# Sequence changes in a minibinder against limonene-1,2-epoxide hydrolase

The target was limonene-1,2-epoxide hydrolase from Actinomycetota.

Target sequence: MNAESVVNQFFTAVERINIDEAVTYLADDVSYENMPVQPVRGKDEVRNLMSAFLAASTEVEWRVLRQHYVDNVVFNERLDRFKMNGGWLELPVAGVFEINEAGKISLWRDYFDMGTYMDQLTSLMQGE

Starting binder sequence: MDLLESLRETFPAEDRDVLEEAIRLAREYARERGVDDEEDNPPILLAAAAMLIAKVRRRRRRRQ

In silico complex, binder last:
Amino acid sequence: MNAESVVNQFFTAVERINIDEAVTYLADDVSYENMPVQPVRGKDEVRNLMSAFLAASTEVEWRVLRQHYVDNVVFNERLDRFKMNGGWLELPVAGVFEINEAGKISLWRDYFDMGTYMDQLTSLMQGE
Amino acid sequence: MDLLESLRETFPAEDRDVLEEAIRLAREYARERGVDDEEDNPPILLAAAAMLIAKVRRRRRRRQ
């Protein structure tokens, strides 16, 4: 199983909104990094954050536009889509993932624009 | 839904003041965009507040 396959399985679990399965792909000491913000460390802390940002979603599609890997590092460009309150939030994201020797994600670093995310969230509060 | 209680259950180690400020900031974002507090969507507001926790932490570090 190569690094790309681990990331793909992780995304599949997230798209199912199956957080219990999704966290099985994470290392106990995983670092989750939303740039430019401070990292969240540890599988339990990442589970908590995922629970919060998926709480409003009825459907999830993390559409991979391109993905490549070198050794244990995976790079992708995505359009992360979340269905909330009858509409879709669509967030362009660039991601960097590191897979450790146990085949788990030890680094999950997403680059995205927080203002875009917040603007779309607030628009969706109005139910349009 | 009690947003503060939901955030405290999700982030039990986080400072209560940080969680309260994240909620206020999320509501401020919504109001600036024409969403009244009575038109809230608690799950969406929860998601917004959760993602703002790190921003609140960063602001506090800069002041200290």
């Amino acid at each position: 199983m190569n690094a790309e396959s681990v990331v793909n399985q992780f995304f599949t679990a997230v798209e199912r909104i199956n957080i219990d399965e999704a966290v099985t792909y994470l290392a106990d000491d995983v670092s989750y990094e939303n740039m430019p913000v401070q990292p969240v460390r540890g599988k339990d802390e990442v589970r908590n954050l995922m629970s919060a940002f998926l709480a409003a979603s009825t459907e999830v599609e993390w559409r991979v536009l391109r993905q490549h890997y070198v050794d244990n590092v995976v790079f992708n460009e995505r359009l992360d889509r979340f269905k909330m309150n009858g509409g879709w939030l669509e967030l362009p994201v660039a991601g960097v993932f590191e897979i450790n020797e146990a085949g788990k994600i030890s680094l999950w670093r997403d680059y995205f624009d927080m203002g875009t995310y917040m603007d779309q969230l607030t628009s969706l509060m109005q139910g349009e | 839904m009690d947003l503060l209680e939901s955030l405290r259950e999700t982030f039990p180690a986080e400072d209560r003041d940080v969680l309260e400020e994240a909620i206020r900031l999320a509501r401020e974002y919504a109001r600036e965009r024409g969403v009244d507090d009575e038109e809230d969507n608690p799950p969406i507001l929860l998601a917004a507040a959760a993602m703002l926790i790190a921003k609140v932490r960063r602001r506090r570090r800069r002041r200290q």

All structures and binding outcomes described here were computed, and none was measured in an experiment.

## Design 1: R33V and R61H

The binder changes R33V in helix 2 and R61H in helix 3 were disfavored by the calculation. Neither this design nor the starting sequence could be placed reliably on the target, so contacts offered no explanation. The starting sequence remained the parent, the best design so far.

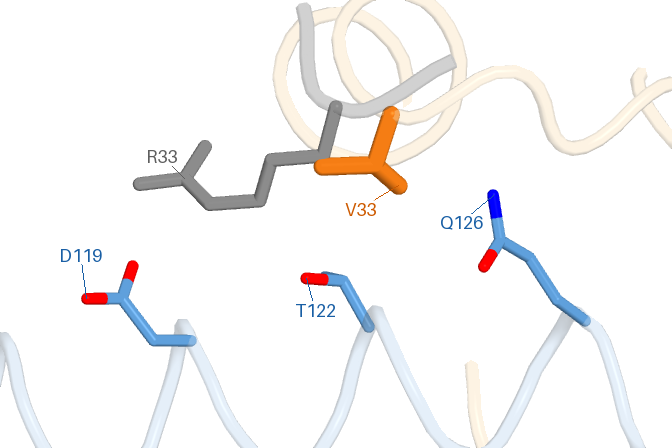
R33V near target D119, T122 and Q126, with the old side chain in gray, the new one in orange and target residues in blue. Dashes in these pictures mark polar contacts in a single prediction; the description keeps to bonds found in a majority of the models.

## Design 2: A48M

A48M, in helix 3, was predicted to improve binding and was carried forward. The binder now adopted a defined position, with M48 against target M118, L121 and M125. The long, flexible methionine probably reached a hydrophobic surface that alanine was too short to cover.

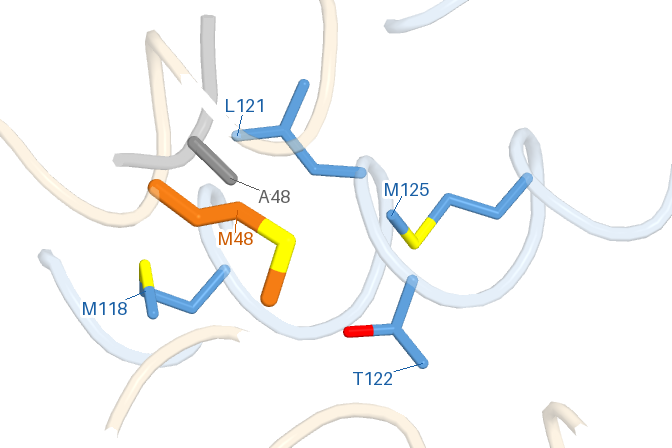
A48M beside target M118, L121, T122 and M125.

## Design 3: I44M, A54P and K55D

The helix 3 changes I44M, A54P and K55D came out far ahead in the prediction, giving a new parent. M44 kept the isoleucine's contacts with target M84, L121, L124 and M125 and added N85. Position 54 shifted from target V37 to Q38 and V40. Whereas K55 had lacked a consistent partner, D55 lay against target V37 and hydrogen-bonded to the Q38 backbone, a role suited to a carboxylate. Elsewhere, binder F11 gained target N48 and A52, while binder E14 approached the like-charged target E45. No single change could be credited.

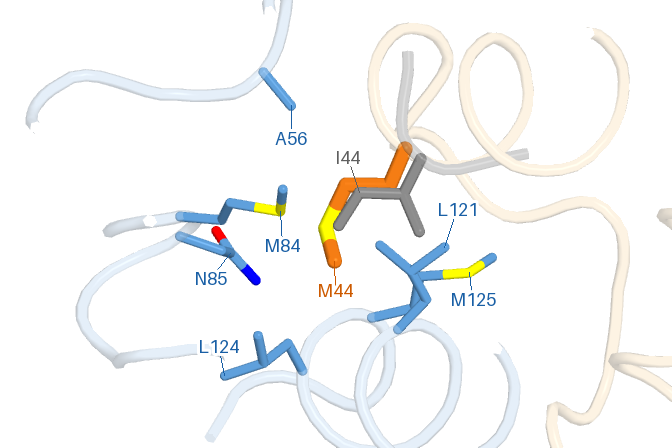
I44M among target M84, N85, L121, L124 and M125.

## Design 4: R33E, M44A and A50G

A design with R33E, M44A and A50G was predicted to bind much more weakly than the parent. Reversing the charge at position 33 removed a salt bridge to target D119. A44 retained only target M125 from the methionine's patch, and G50, in helix 3, gave up target F53 for marginal contact with L49 and A52. Any of these losses could have contributed.

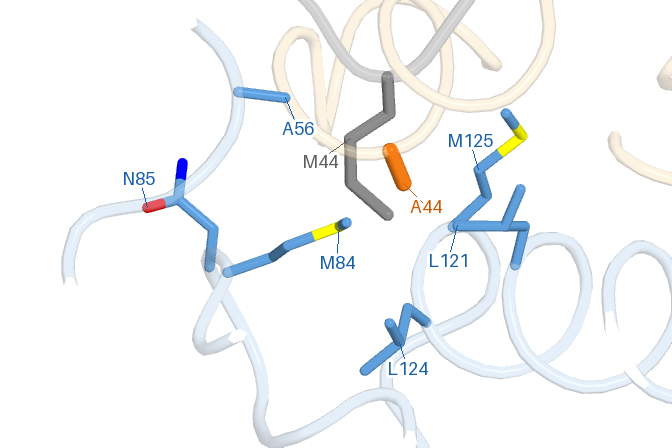
M44A with target M84, N85, L121, L124 and M125.

## Design 5: P43T, D55K and R57D

The calculation strongly disfavored P43T, D55K and R57D, all in helix 3. T43 added target A55 to the proline's contact with A56. However, K55 exchanged target V37 and the Q38 backbone hydrogen bond for contact with M114, and D57 lost the arginine's salt bridge to target E45. The polar losses plausibly outweighed the added contact.

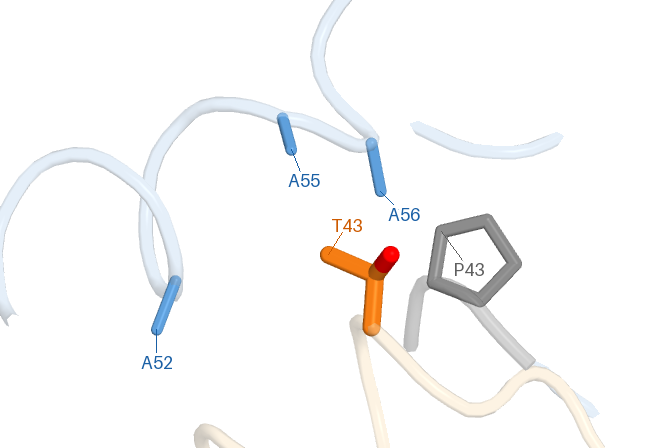
P43T next to target A52, A55 and A56.

## Design 6: G34Y, M48V and R57H

G34Y, M48V and R57H together fell far behind in the prediction. The binder no longer had a dependable placement. In the parent, the backbone of loop residue G34 had hydrogen-bonded to target Q126, M48 had covered target M118, L121 and T122, and R57 had paired with target E45. The effects of disturbing these sites could not be separated.

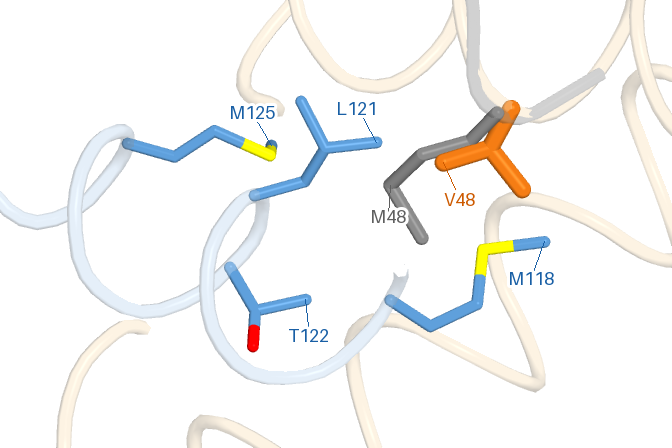
M48V, superimposed on the parent's pose, with target M118, L121, T122 and M125.

## Design 7: R57M

R57M alone was predicted to impair binding severely. The salt bridge to target E45 disappeared, and methionine found no lasting partner. Binder L46 and A50 also lost target A52 and F53, respectively. Methionine preserves much of arginine's length but none of its charge, which suggested that the charge mattered, consistent with the designs containing D57 and H57.

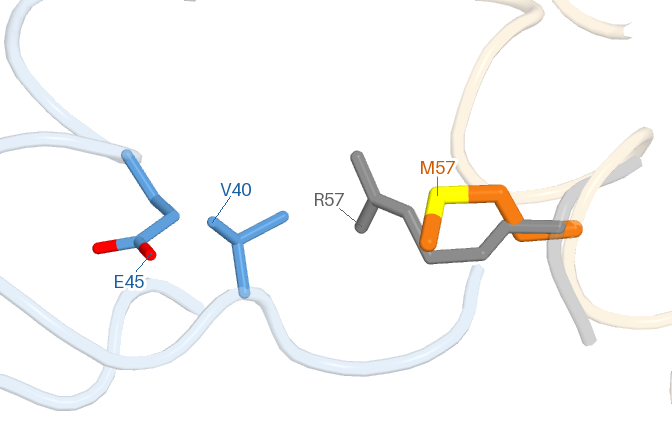
R57M near target V40 and E45.

## Design 8: F11H

F11H, in the loop after helix 1, was heavily disfavored by the calculation. Phenylalanine had rested on target N48, L49 and A52, whereas histidine made no persistent contact. Binder A50 and M51 also lost target F53. An aromatic ring alone was apparently insufficient, and the smaller, more polar histidine may have suited this surface poorly.

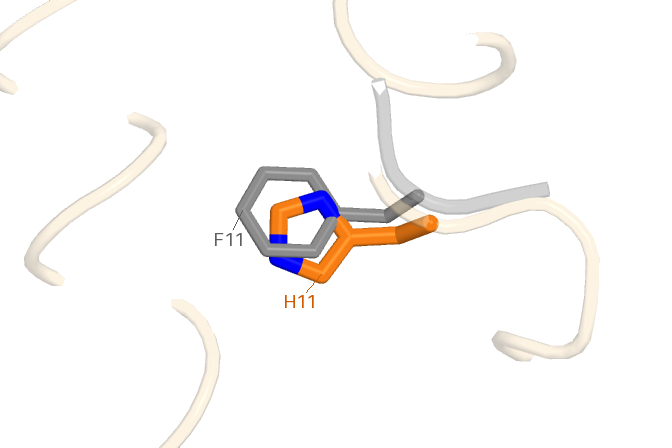
F11H, with the parent superimposed on the new pose and no target residue near enough to draw.

## Design 9: M44L, M48P and M51R

Replacing three helix 3 methionines through M44L, M48P and M51R gave much weaker predicted binding. L44 lost target L124, and P48 traded target T122 for Y117. R51 kept target F53, F112 and Y117 but lost N34, M114 and M118. A mid-helix proline and a charge among aromatic rings were both plausible liabilities, although neither was tested alone.

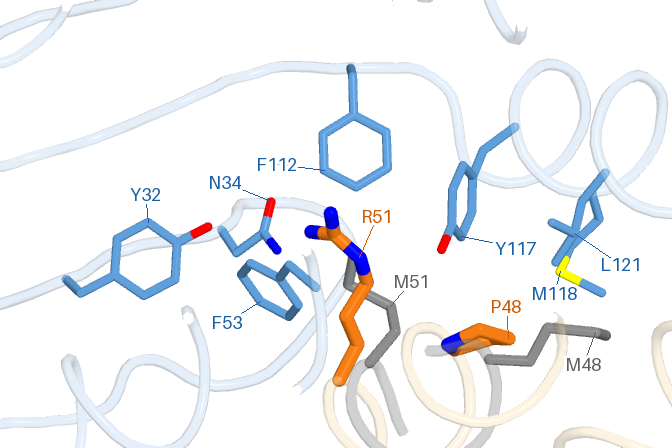
M51R and M48P with target N34, F53, F112, Y117, M118 and L121.

## Design 10: F11L, A47L and M48Q

The combination of F11L, A47L and M48Q came out far behind in the prediction. No trustworthy binding geometry emerged. F11 and M48 had both made nonpolar contacts in the parent, while A47, in helix 3, had only grazed target A52, F53 and Y117. Lost hydrophobic contact or crowding at position 47 might have been responsible.

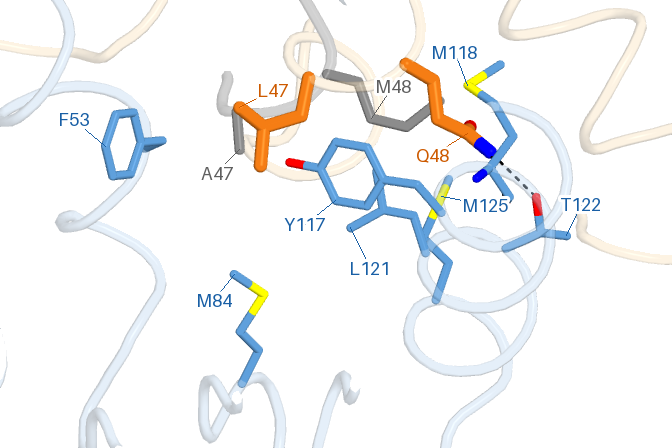
M48Q and A47L with target F53, Y117, M118, L121 and M125.

## Design 11: A30H and A50L

A30H in helix 2 and A50L in helix 3 were predicted to impair binding greatly. Both nevertheless gained contacts. H30 hydrogen-bonded to target T122, which alanine had only brushed, and L50 reached target L49 and A52 as well as F53. Meanwhile, binder T10 lost target N48, and binder F11 lost target N48 and L49. The larger side chains may have displaced existing interactions.

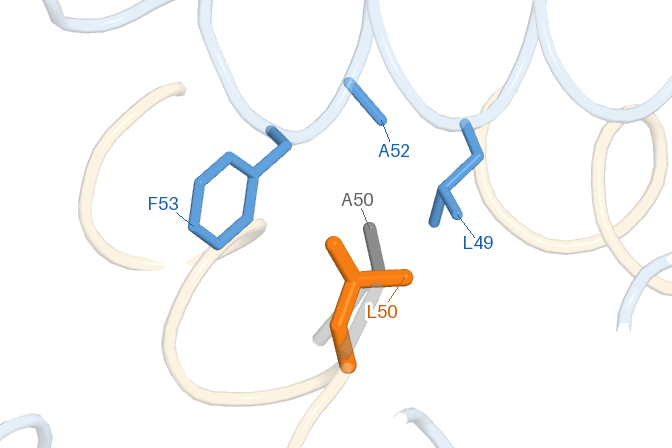
A50L beside target L49, A52 and F53.

## Design 12: L46A and R58K

With L46A and R58K in helix 3, the design was predicted to bind more tightly and became the parent. A46 gave up the leucine's contact with target A52, and K58 touched and hydrogen-bonded to target Q38 as arginine had. These local contacts did not explain the gain, although binder M48 now also reached target M125, possibly reflecting a better overall fit.

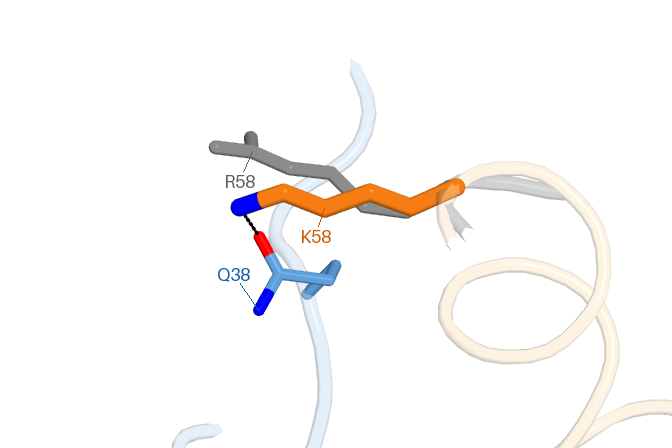
R58K next to target Q38.

## Design 13: A47S

A47S left predicted binding essentially unchanged and was not retained. Serine replaced the alanine's glancing contacts with hydrogen bonding to the backbone of target A52 and F53. The cost of removing water from the hydroxyl may have cancelled the benefit.

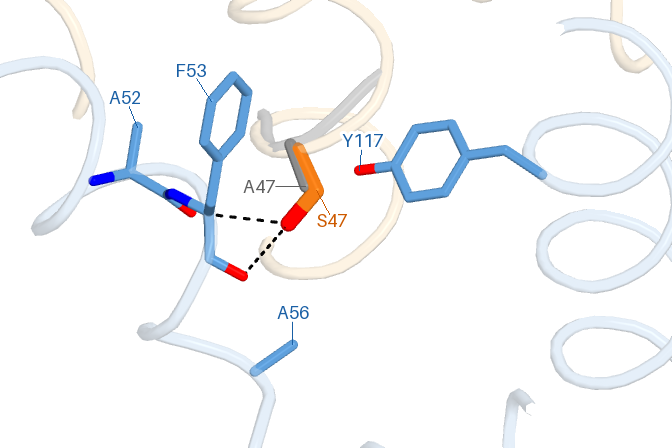
A47S among target A52, F53, A56 and Y117.

## Design 14: M48F

The single change M48F was strongly disfavored by the calculation. Phenylalanine kept target M118 and L121 and added Y117, but lost T122 and M125. The hydrogen bond from binder Y29 to target D119 also disappeared, as did the contact of binder A50 with target F53. Hydrophobicity alone thus seemed insufficient, and the rigid ring probably fitted less well than a flexible chain.

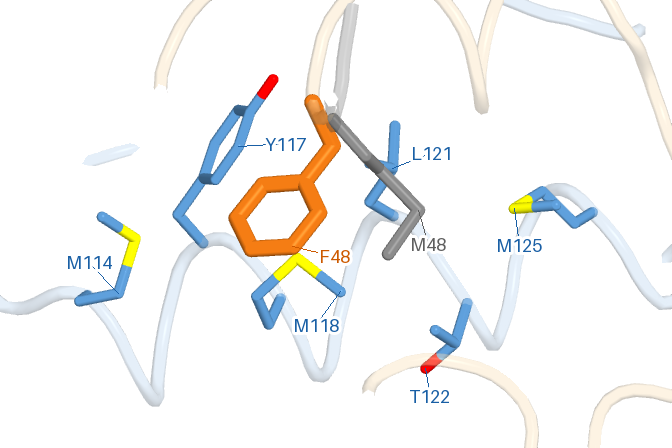
M48F with target Y117, M118, L121, T122 and M125.

## Design 15: V35I, L45F and M51H

Predicted binding was far weaker with V35I, L45F and M51H. The binder's position became too uncertain to assign new contacts. In the parent, loop residue V35 and helix 3 residue L45 had both touched target M125, and M51 had occupied the patch around target F53, F112 and Y117. Extra bulk at the first site or polarity at the second could have interfered.

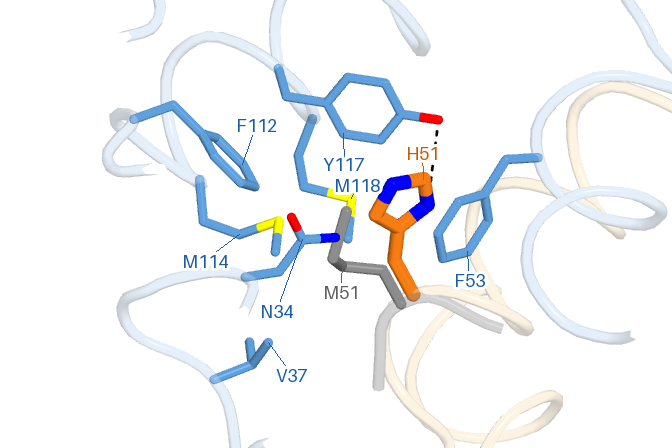
M51H with target N34, F53, F112, M114, Y117 and M118.

## Design 16: N41K

N41K, in the loop before helix 3, came out about level with the parent in the prediction and was not kept. Lysine lay against target N85 and M125, which asparagine had scarcely reached, but the closer contact brought no evident advantage.

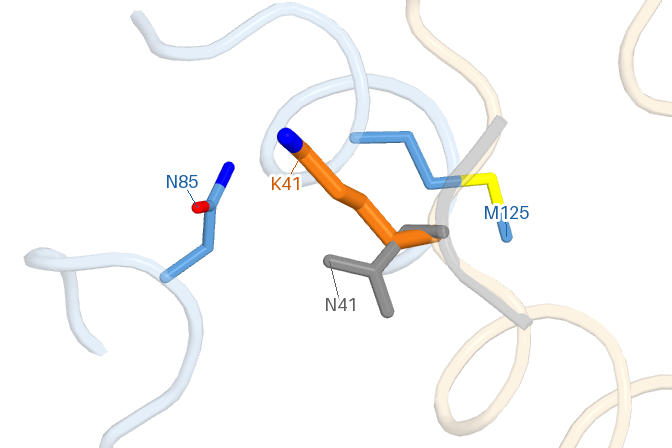
N41K near target N85 and M125.

## Design 17: T10Y, P42I and A47S

T10Y, P42I and A47S made no appreciable difference to predicted binding, so the parent stood. In helix 1, Y10 exchanged the threonine's contact with target N48 for S51, A52 and A55. Position 42, in helix 3, still lacked a stable partner, and S47 hydrogen-bonded to target Y117. Binder M48 lost target T122 and M125, so gains and losses may have balanced.

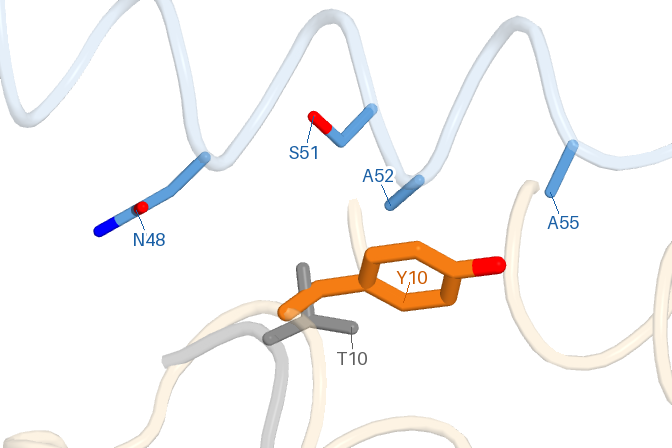
T10Y beside target N48, S51, A52 and A55.

## Combined changes: I44M, L46A, A48M, A54P, K55D and R58K

Design 12 was the best overall. It came out far ahead of the starting sequence in the prediction and had a confidently modelled interface.

Final binder sequence: MDLLESLRETFPAEDRDVLEEAIRLAREYARERGVDDEEDNPPMLAAMAAMLIPDVRKRRRRRQ

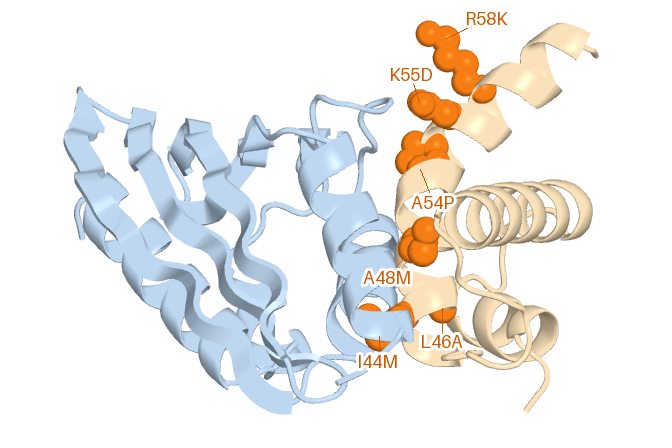
The final complex, with the target in pale blue, the binder in pale orange and side chains that differ from the start as orange spheres.

The predictions favored a helix presenting flexible hydrophobic side chains: binder M44 toward target M84 and L124, M48 toward target M118, L121 and M125, and M51 toward target F53, F112 and Y117. Support was clearest at position 48, where methionine outperformed both alanine and phenylalanine in single changes. Positions 44 and 51 were varied only in combinations. Binder position 11 favored phenylalanine over histidine against target N48, L49 and A52.

Around this core, the calculation favored a positive side chain, R57, opposite target E45. The best design also paired binder R33 and Y29 with target D119, and binder D55 and K58 with target Q38, although their individual contributions were not isolated.

The predictions argued against removing the salt bridges, placing polar residues or proline in the methionine core, and, less certainly, enlarging the alanines at binder positions 30, 47 and 50 to bulky residues. Extra contacts or hydrogen bonds did not by themselves ensure tighter predicted binding.